# Mutations in a minibinder against a DUF1203 protein

The binder covers a patch of β-strands and adjoining loops on a DUF1203 domain-containing protein from Pseudomonadota. The structures and outcomes described here all come from computation, and none has been measured.

Target sequence: MSFVVTGLPAQDFQPLFGLPDEALAARGVQRMSVTAPLGFPCRISLEDRPVGDTVLLMNFEHQPADTPFRSRHAIFVGEQANKAARYVDELPPVLAARPFTSLRAFDAAGMMTDGALVAVGDLPDEIRRMLDAPGTAYLHAHYPGRGCFAARIARA

Starting binder, 82 residues: QKPKSDEDLEDMLQFALLGFQKFVQENYGEVTPKQLKMFKDYWNENKDLFRYVKNAEEFSELNLEFSKKFVREKLPEELARR

In silico complex, binder last:
Amino acid sequence: MSFVVTGLPAQDFQPLFGLPDEALAARGVQRMSVTAPLGFPCRISLEDRPVGDTVLLMNFEHQPADTPFRSRHAIFVGEQANKAARYVDELPPVLAARPFTSLRAFDAAGMMTDGALVAVGDLPDEIRRMLDAPGTAYLHAHYPGRGCFAARIARA
Amino acid sequence: QKPKSDEDLEDMLQFALLGFQKFVQENYGEVTPKQLKMFKDYWNENKDLFRYVKNAEEFSELNLEFSKKFVREKLPEELARR
Repeated sequence: MSFVVTGLPAQDFQPLFGLPDEALAARGVQRMSVTAPLGFPCRISLEDRPVGDTVLLMNFEHQPADTPFRSRHAIFVGEQANKAARYVDELPPVLAARPFTSLRAFDAAGMMTDGALVAVGDLPDEIRRMLDAPGTAYLHAHYPGRGCFAARIARA
Repeated sequence: QKPKSDEDLEDMLQFALLGFQKFVQENYGEVTPKQLKMFKDYWNENKDLFRYVKNAEEFSELNLEFSKKFVREKLPEELARR
């Protein structure tokens, strides 16, 4: 089966782009300059932003469903990210560049139905396995350790 | 070894809930939303037990024993009726 990894809709964040730092701070958002080639993964473009770009750091409710699995984490979105990324049957750079991914499966109600820590070489096969399971509506990829949300994955 | 932070424990809770859900499903039947919420609250009240787990295997073993204790102490009437 085919899977797709999608970035967050750019239009949800574009009202923040270019705002003065004090206006961002009023909304709990922090602008940062990208200082290293790895470590600033944008949730819109699904790429680590290049040195010299700016990113917005904010708390984001990646699982808003009214279940015990409701959750939020801090994320970066790049101010130069104009269109949600779409990767079909391949890993975006933000996942491909990490040795492990925490993969979580959810049903349509937002109840978690499976979870695994997956080595990057096994990740496409594990994505397909979880999406093939009855009742799986979508997956979330998280970075291991602090558990930050990285990307949404669904059947293409 | 440093103890797990509150942020780490919030993430670990997601997998604790999944593990509890699977334990109940395998041994008793479907977990209800009420039972899952009760477990979440009980886990949060006792989360310090998990601060020094070294790896995923140790966490899974500890959470399984925690889940068994929860069932024995907090849910015996509901499970006895199945």

The target's strands present Arg104 and the stretch from Thr113 to Gly115, while its loops supply Pro68, Phe69, Met111 and Met112. Helices 1 and 2 of the binder lie against this surface. Each candidate is made from, and compared with, the best sequence so far, called the working design.

1. The pair p.Phe15Lys and p.Leu36Tyr scores far below the starting design. Binder Phe15, on helix 1, rests against target Arg104 and Gly115, and Leu36, on helix 2, meets target Pro68 and Met111. The mutant cannot be placed reliably. Lysine may be repelled by the arginine, or tyrosine may crowd the loops, but the effects cannot be separated.

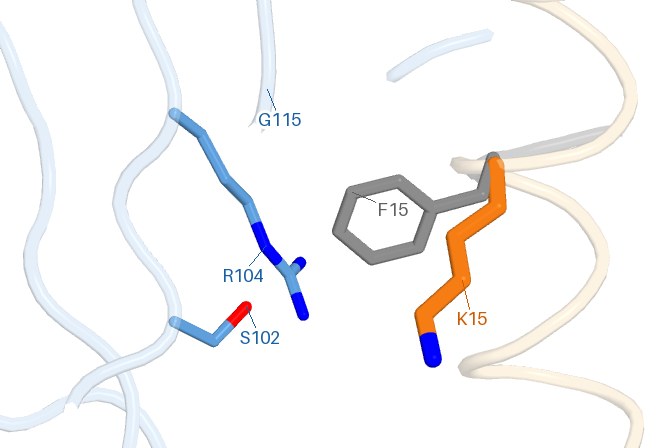
The p.Phe15Lys mutation overlaid on the earlier pose near target Ser102, Arg104 and Gly115, with the old side chain gray, the new one orange and target residues blue. These views use one predicted model apiece and draw its polar contacts as dashes; a bond that most other predictions lack is treated as absent in the text.

2. On helix 1, p.Leu17Ser is predicted to be strongly deleterious. The leucine lies against target Pro68 and Phe69, and with serine the model finds no convincing binding mode. A small hydroxyl side chain is probably a poor cover for two nonpolar rings.

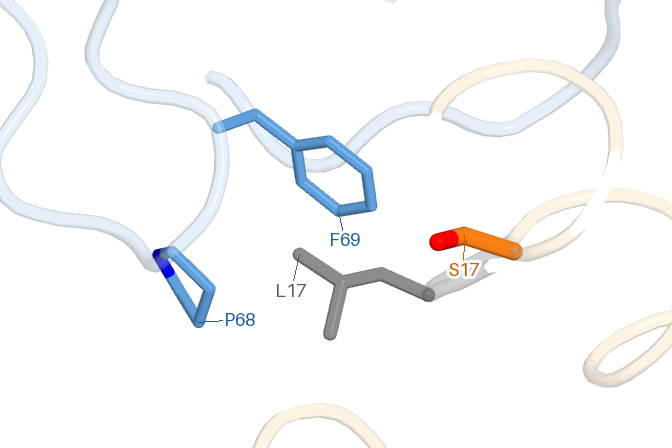
The p.Leu17Ser mutation beside target Pro68 and Phe69.

3. Next door, p.Leu18Lys is predicted to diminish binding sharply. Binder Leu18 sits along target Met112, Thr113 and Asp114, whereas the lysine variant has no dependable placement. Although the aspartate offers a possible charge partner, partly burying a lysine probably costs more than that pairing could return.

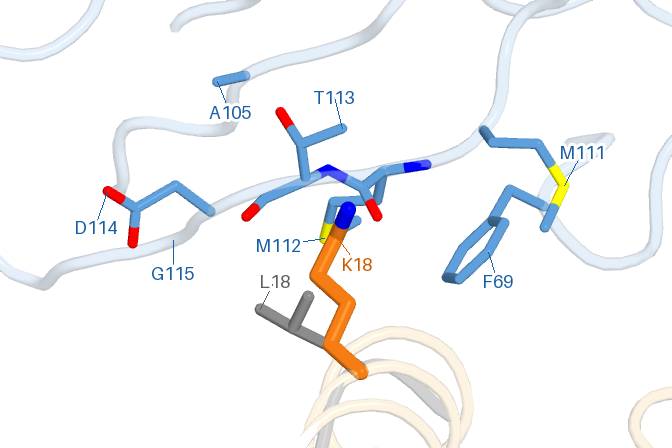
The p.Leu18Lys mutation overlaid on the earlier pose, with target Phe69 and Met111 through Gly115.

4. The candidate p.Leu17Phe comes out far behind in the prediction. Leucine's contact with target Pro68 and Phe69 gives way to an uncertain complex. Since phenylalanine and serine both fare badly, this position seems to need leucine's size and shape as well as its nonpolar character.

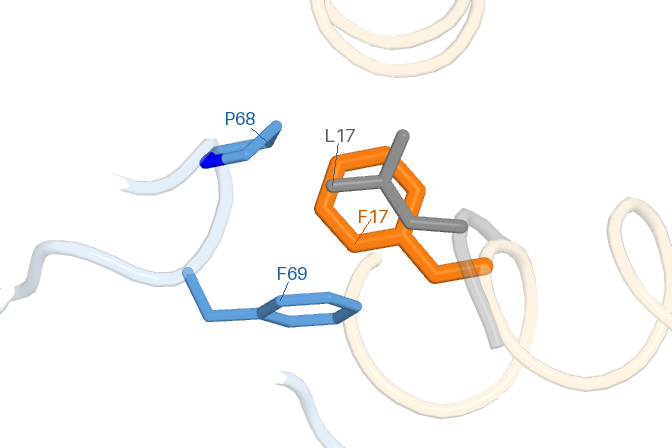
The p.Leu17Phe mutation beside target Pro68 and Phe69.

5. Together, p.Leu17Asp and p.Leu18Lys are predicted to be severely damaging. Charges replace the leucines that cover target Pro68, Phe69 and Met112 through Asp114, and no reliable arrangement emerges. The lysine alone already carries a large penalty, so the aspartate's share is unknown.

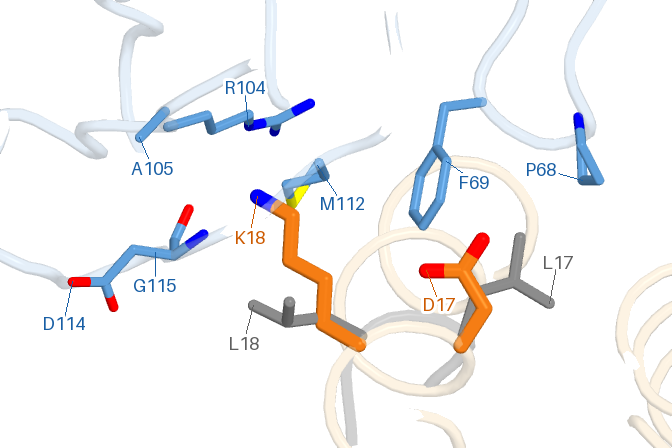
The p.Leu17Asp and p.Leu18Lys mutations overlaid on the earlier pose near target Pro68, Phe69, Met112 and Asp114.

6. In a binder loop, p.Pro76Ala scores below the working design. The proline has no consistent contact with the target, yet the alanine variant's placement is uncertain. The contacts do not explain this, though proline's rigidity may help the binder hold its shape.

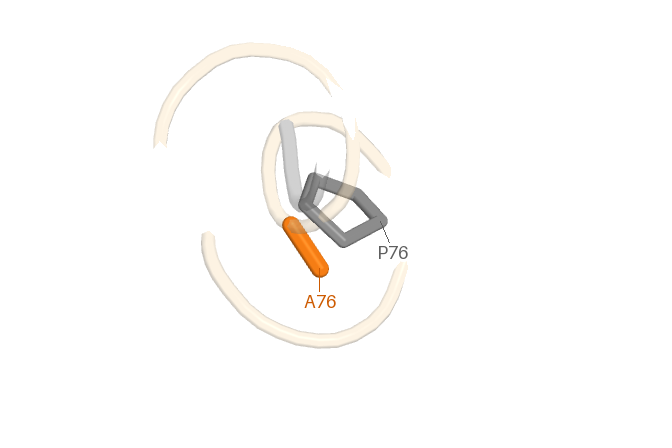
The p.Pro76Ala mutation, with no target residue near enough to draw.

7. Combining p.Gln21Phe with p.Leu36Phe is predicted to be highly deleterious. Binder Gln21, on helix 1, hydrogen-bonds to the backbone of target Met112, while binder Leu36 touches Pro68 and Met111. The mutant has no trustworthy docked position. Phenylalanine cannot make that hydrogen bond, and either ring might be too bulky.

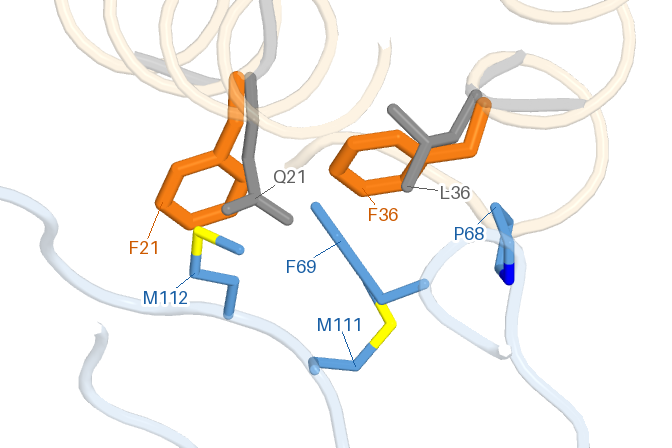
The p.Gln21Phe and p.Leu36Phe mutations overlaid on the earlier pose near target Pro68, Phe69, Met111 and Met112.

8. The helix 1 mutation p.Glu10Gln is predicted to be beneficial. The glutamate has no lasting target contact, and the glutamine only grazes target Arg72. So light a touch hardly explains the gain, which might instead reflect removing a charge from an acidic stretch of the binder. Gln10 joins the working design.

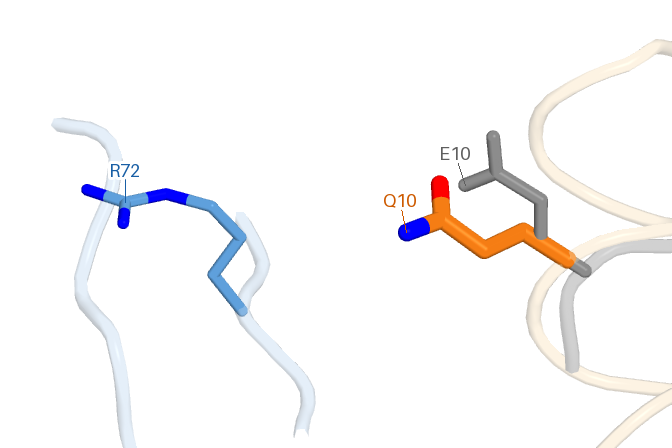
The p.Glu10Gln mutation near target Arg72.

9. With p.Gln14Trp and p.Leu17Ser, the candidate scores far below the new working design. Binder Gln14, on helix 1, leans on target Phe69, which binder Leu17 also contacts along with Pro68. The altered binder cannot be positioned with confidence. Serine was very costly by itself earlier, so this says little about tryptophan.

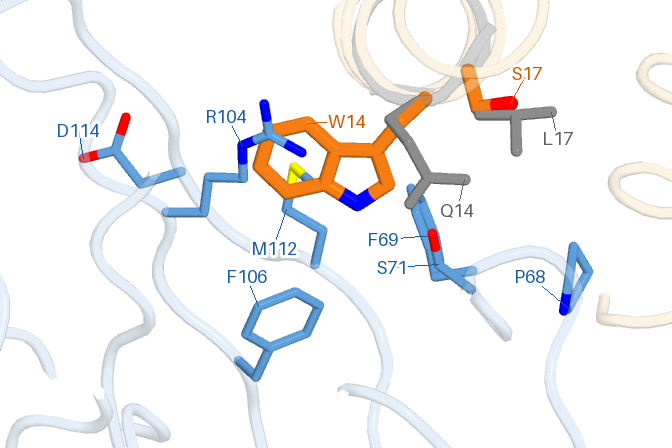
The p.Gln14Trp and p.Leu17Ser mutations overlaid on the earlier pose near target Pro68, Phe69 and Arg104.

10. On helix 2, p.Lys37Trp is predicted to boost binding greatly. The lysine merely brushes target Pro68, whereas tryptophan settles against both Thr67 and Pro68. A broad indole is a good partner for a proline ring, which plausibly outweighs the loss of a contact between binder Leu36 and target Phe69. Trp37 is carried forward.

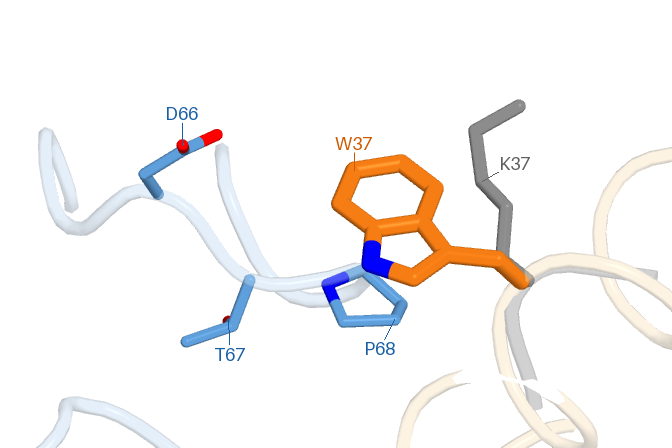
The p.Lys37Trp mutation beside target Asp66, Thr67 and Pro68.

11. The neighbouring mutation p.Leu36Lys is predicted to be very damaging. Leucine spans target Pro68 and Met111, and with lysine the complex is no longer well defined. Both partners are nonpolar, so they probably offer nothing to compensate for stripping water from a charged group.

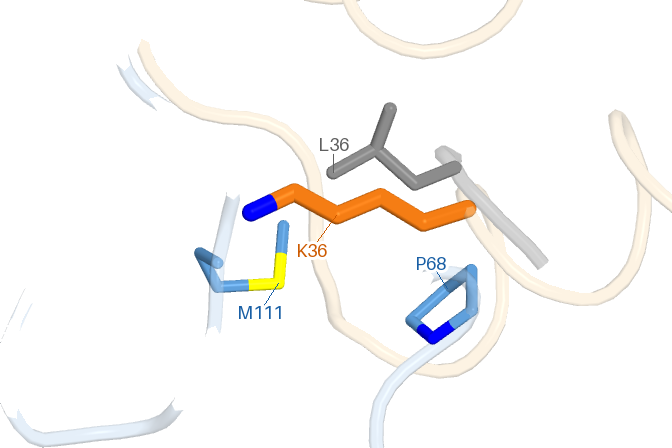
The p.Leu36Lys mutation beside target Pro68 and Met111.

12. Back on helix 1, p.Leu18Val comes out far behind in the prediction. Valine keeps the contact with target Met112 and touches Phe69, but gives up Thr113 and Asp114. Binder Gln21 also loses its hydrogen bond to the Met112 backbone. The shorter, β-branched side chain apparently cannot fill leucine's place along the strand.

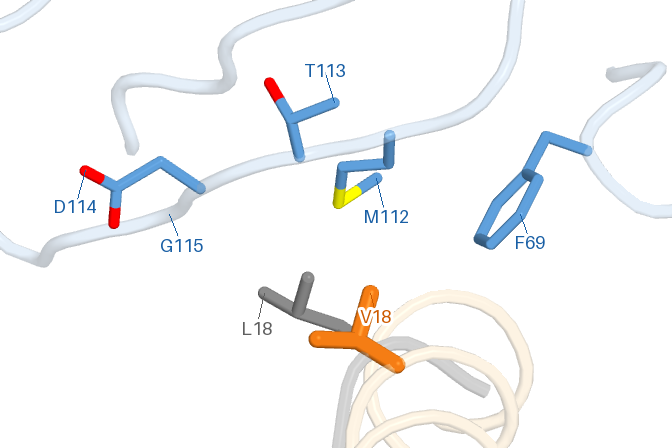
The p.Leu18Val mutation with target Phe69 and Met112 through Gly115.

13. The candidate p.Trp37Met scores below the working design. Methionine still reaches target Pro68 but lacks tryptophan's contact with Thr67. A slim, flexible chain seems to cover this loop less well than a flat ring system.

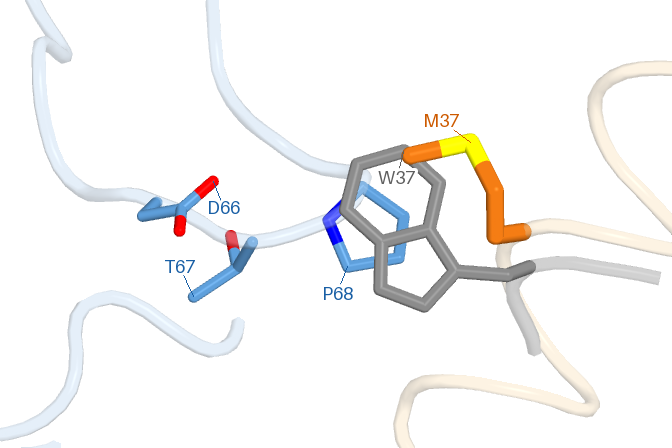
The p.Trp37Met mutation beside target Asp66, Thr67 and Pro68.

14. Adding a hydroxyl through p.Phe15Tyr is predicted to diminish binding. Tyrosine stays against target Arg104 and forms hydrogen bonds to it and to Ser102, but phenylalanine's contact with Gly115 disappears. The new bonds may not repay the cost of desolvating the hydroxyl and shifting the ring.

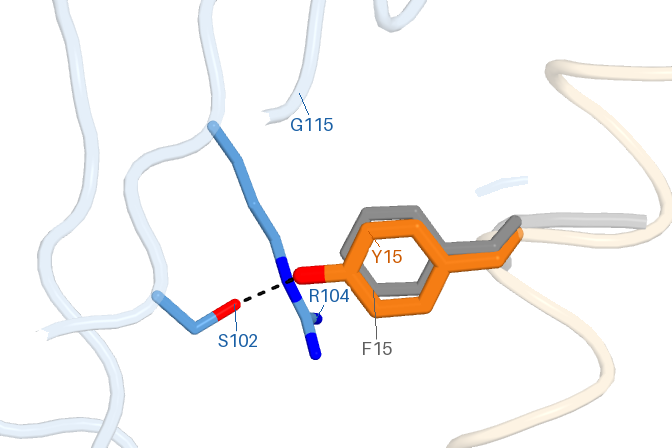
The p.Phe15Tyr mutation with target Ser102, Arg104 and Gly115.

15. The pair p.Phe15Glu and p.Trp37Ile is predicted to be strongly deleterious. It removes the rings covering target Arg104 and Gly115 at one site and Thr67 and Pro68 at the other, leaving no credible placement. Glutamate could in principle pair with the arginine, but the lost aromatic surface at either site probably matters more.

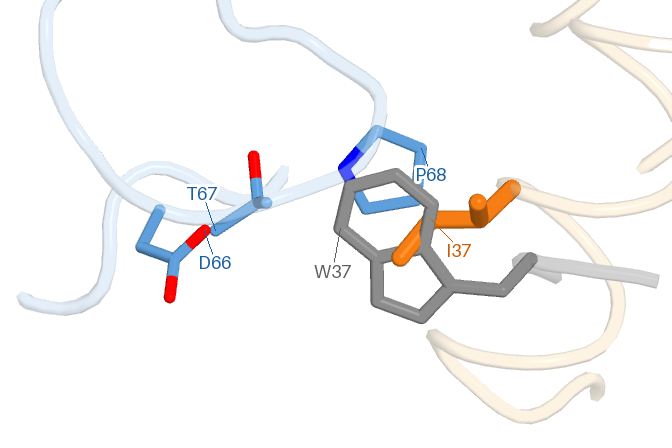
The p.Trp37Ile mutation beside target Asp66, Thr67 and Pro68.

16. The pair p.Asp8Glu and p.Pro33Leu comes out ahead in the prediction. Neither original residue engages the target consistently. On helix 1, the longer Glu8 reaches target Arg146, which binder Glu7 and Asp11 now touch too. On helix 2, Leu33 meets target Pro68 and Met111. Charge complementarity and added nonpolar contact could each contribute, and both mutations enter the working design.

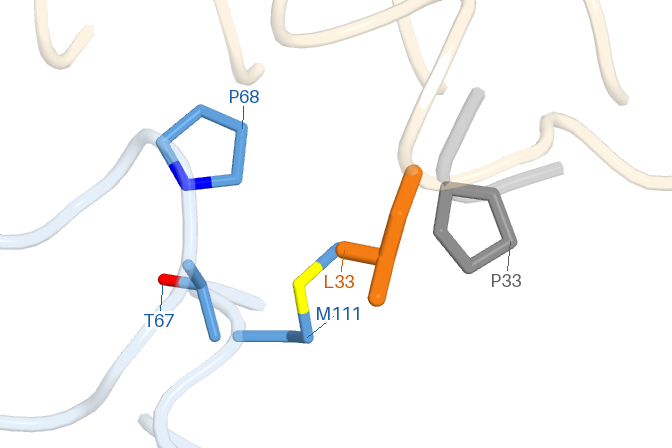
The p.Pro33Leu mutation with target Thr67, Pro68 and Met111.

17. Combining p.Asp11Tyr and p.Phe15Gln on helix 1 scores far below the working design. Tyr11 hydrogen-bonds to target Ser102, makes a backbone hydrogen bond with Arg104, and touches Arg104, His142 and Gly147. Binder Gln14 also gains hydrogen bonds to Arg104 and the Phe69 backbone. However, the Asp11 salt bridge to Arg104 is gone, binder positions 7 and 11 leave Arg146, and Gln15 only skims Arg104 and Met112. The new bonds seem not to offset the lost charge pair and ring.

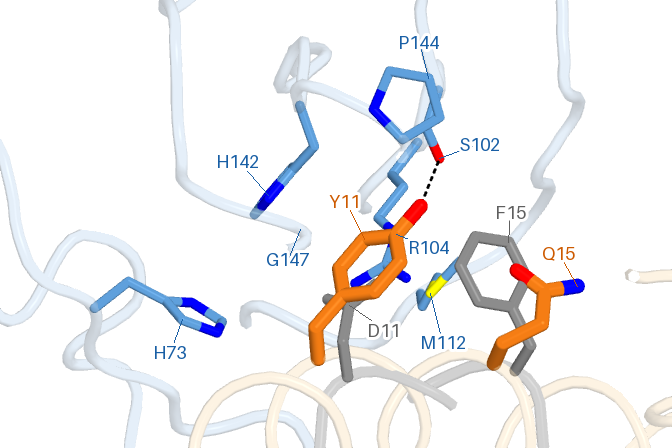
The p.Asp11Tyr and p.Phe15Gln mutations among target Ser102, Arg104, Met112, His142 and Gly147.

The best design overall is candidate 16, which carries p.Asp8Glu, p.Glu10Gln, p.Pro33Leu and p.Lys37Trp. It scores far above the start, and its interface is predicted with confidence.

Final binder: QKPKSDEELQDMLQFALLGFQKFVQENYGEVTLKQLWMFKDYWNENKDLFRYVKNAEEFSELNLEFSKKFVREKLPEELARR

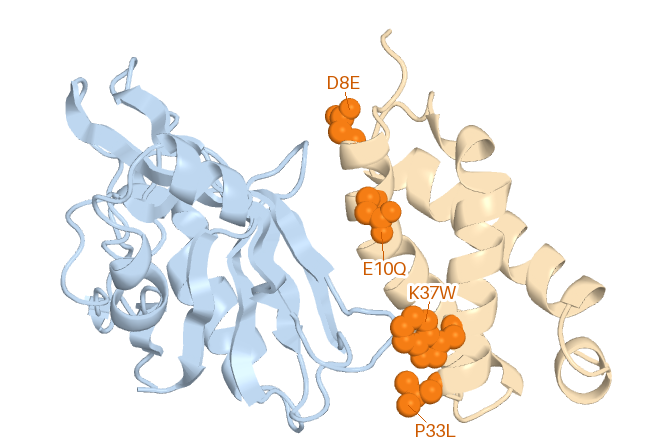
The final complex, with the target pale blue, the binder pale orange and side chains that differ from the start as orange spheres.

Against this target, the predictions favor a closely fitted nonpolar centre on binder helix 1: Phe15 over target Arg104 and Gly115, Leu17 against Pro68 and Phe69, and Leu18 along Met112 to Asp114. On helix 2, they favor surrounding target Pro68 with a broad aromatic at position 37 and leucine at 36. Leucine at 33 and glutamate at 8 are supported only as a pair, and neutral glutamine is preferred to glutamate at 10.

Around that centre, the modelled interface has acidic binder residues at 7, 8 and 11 facing target Arg146, with Asp11 also bridging to Arg104. Binder Gln21 and Lys40 hydrogen-bond to the target backbone at Met112 and Pro68, although none of these polar contacts is tested alone. The predictions argue against putting charged or small polar residues in the centre, and against changing the binder's loop proline at 76 to alanine. Even modest changes of shape at 15, 17 and 18 are disfavored, and extra hydrogen bonds appear to be no substitute for a good fit.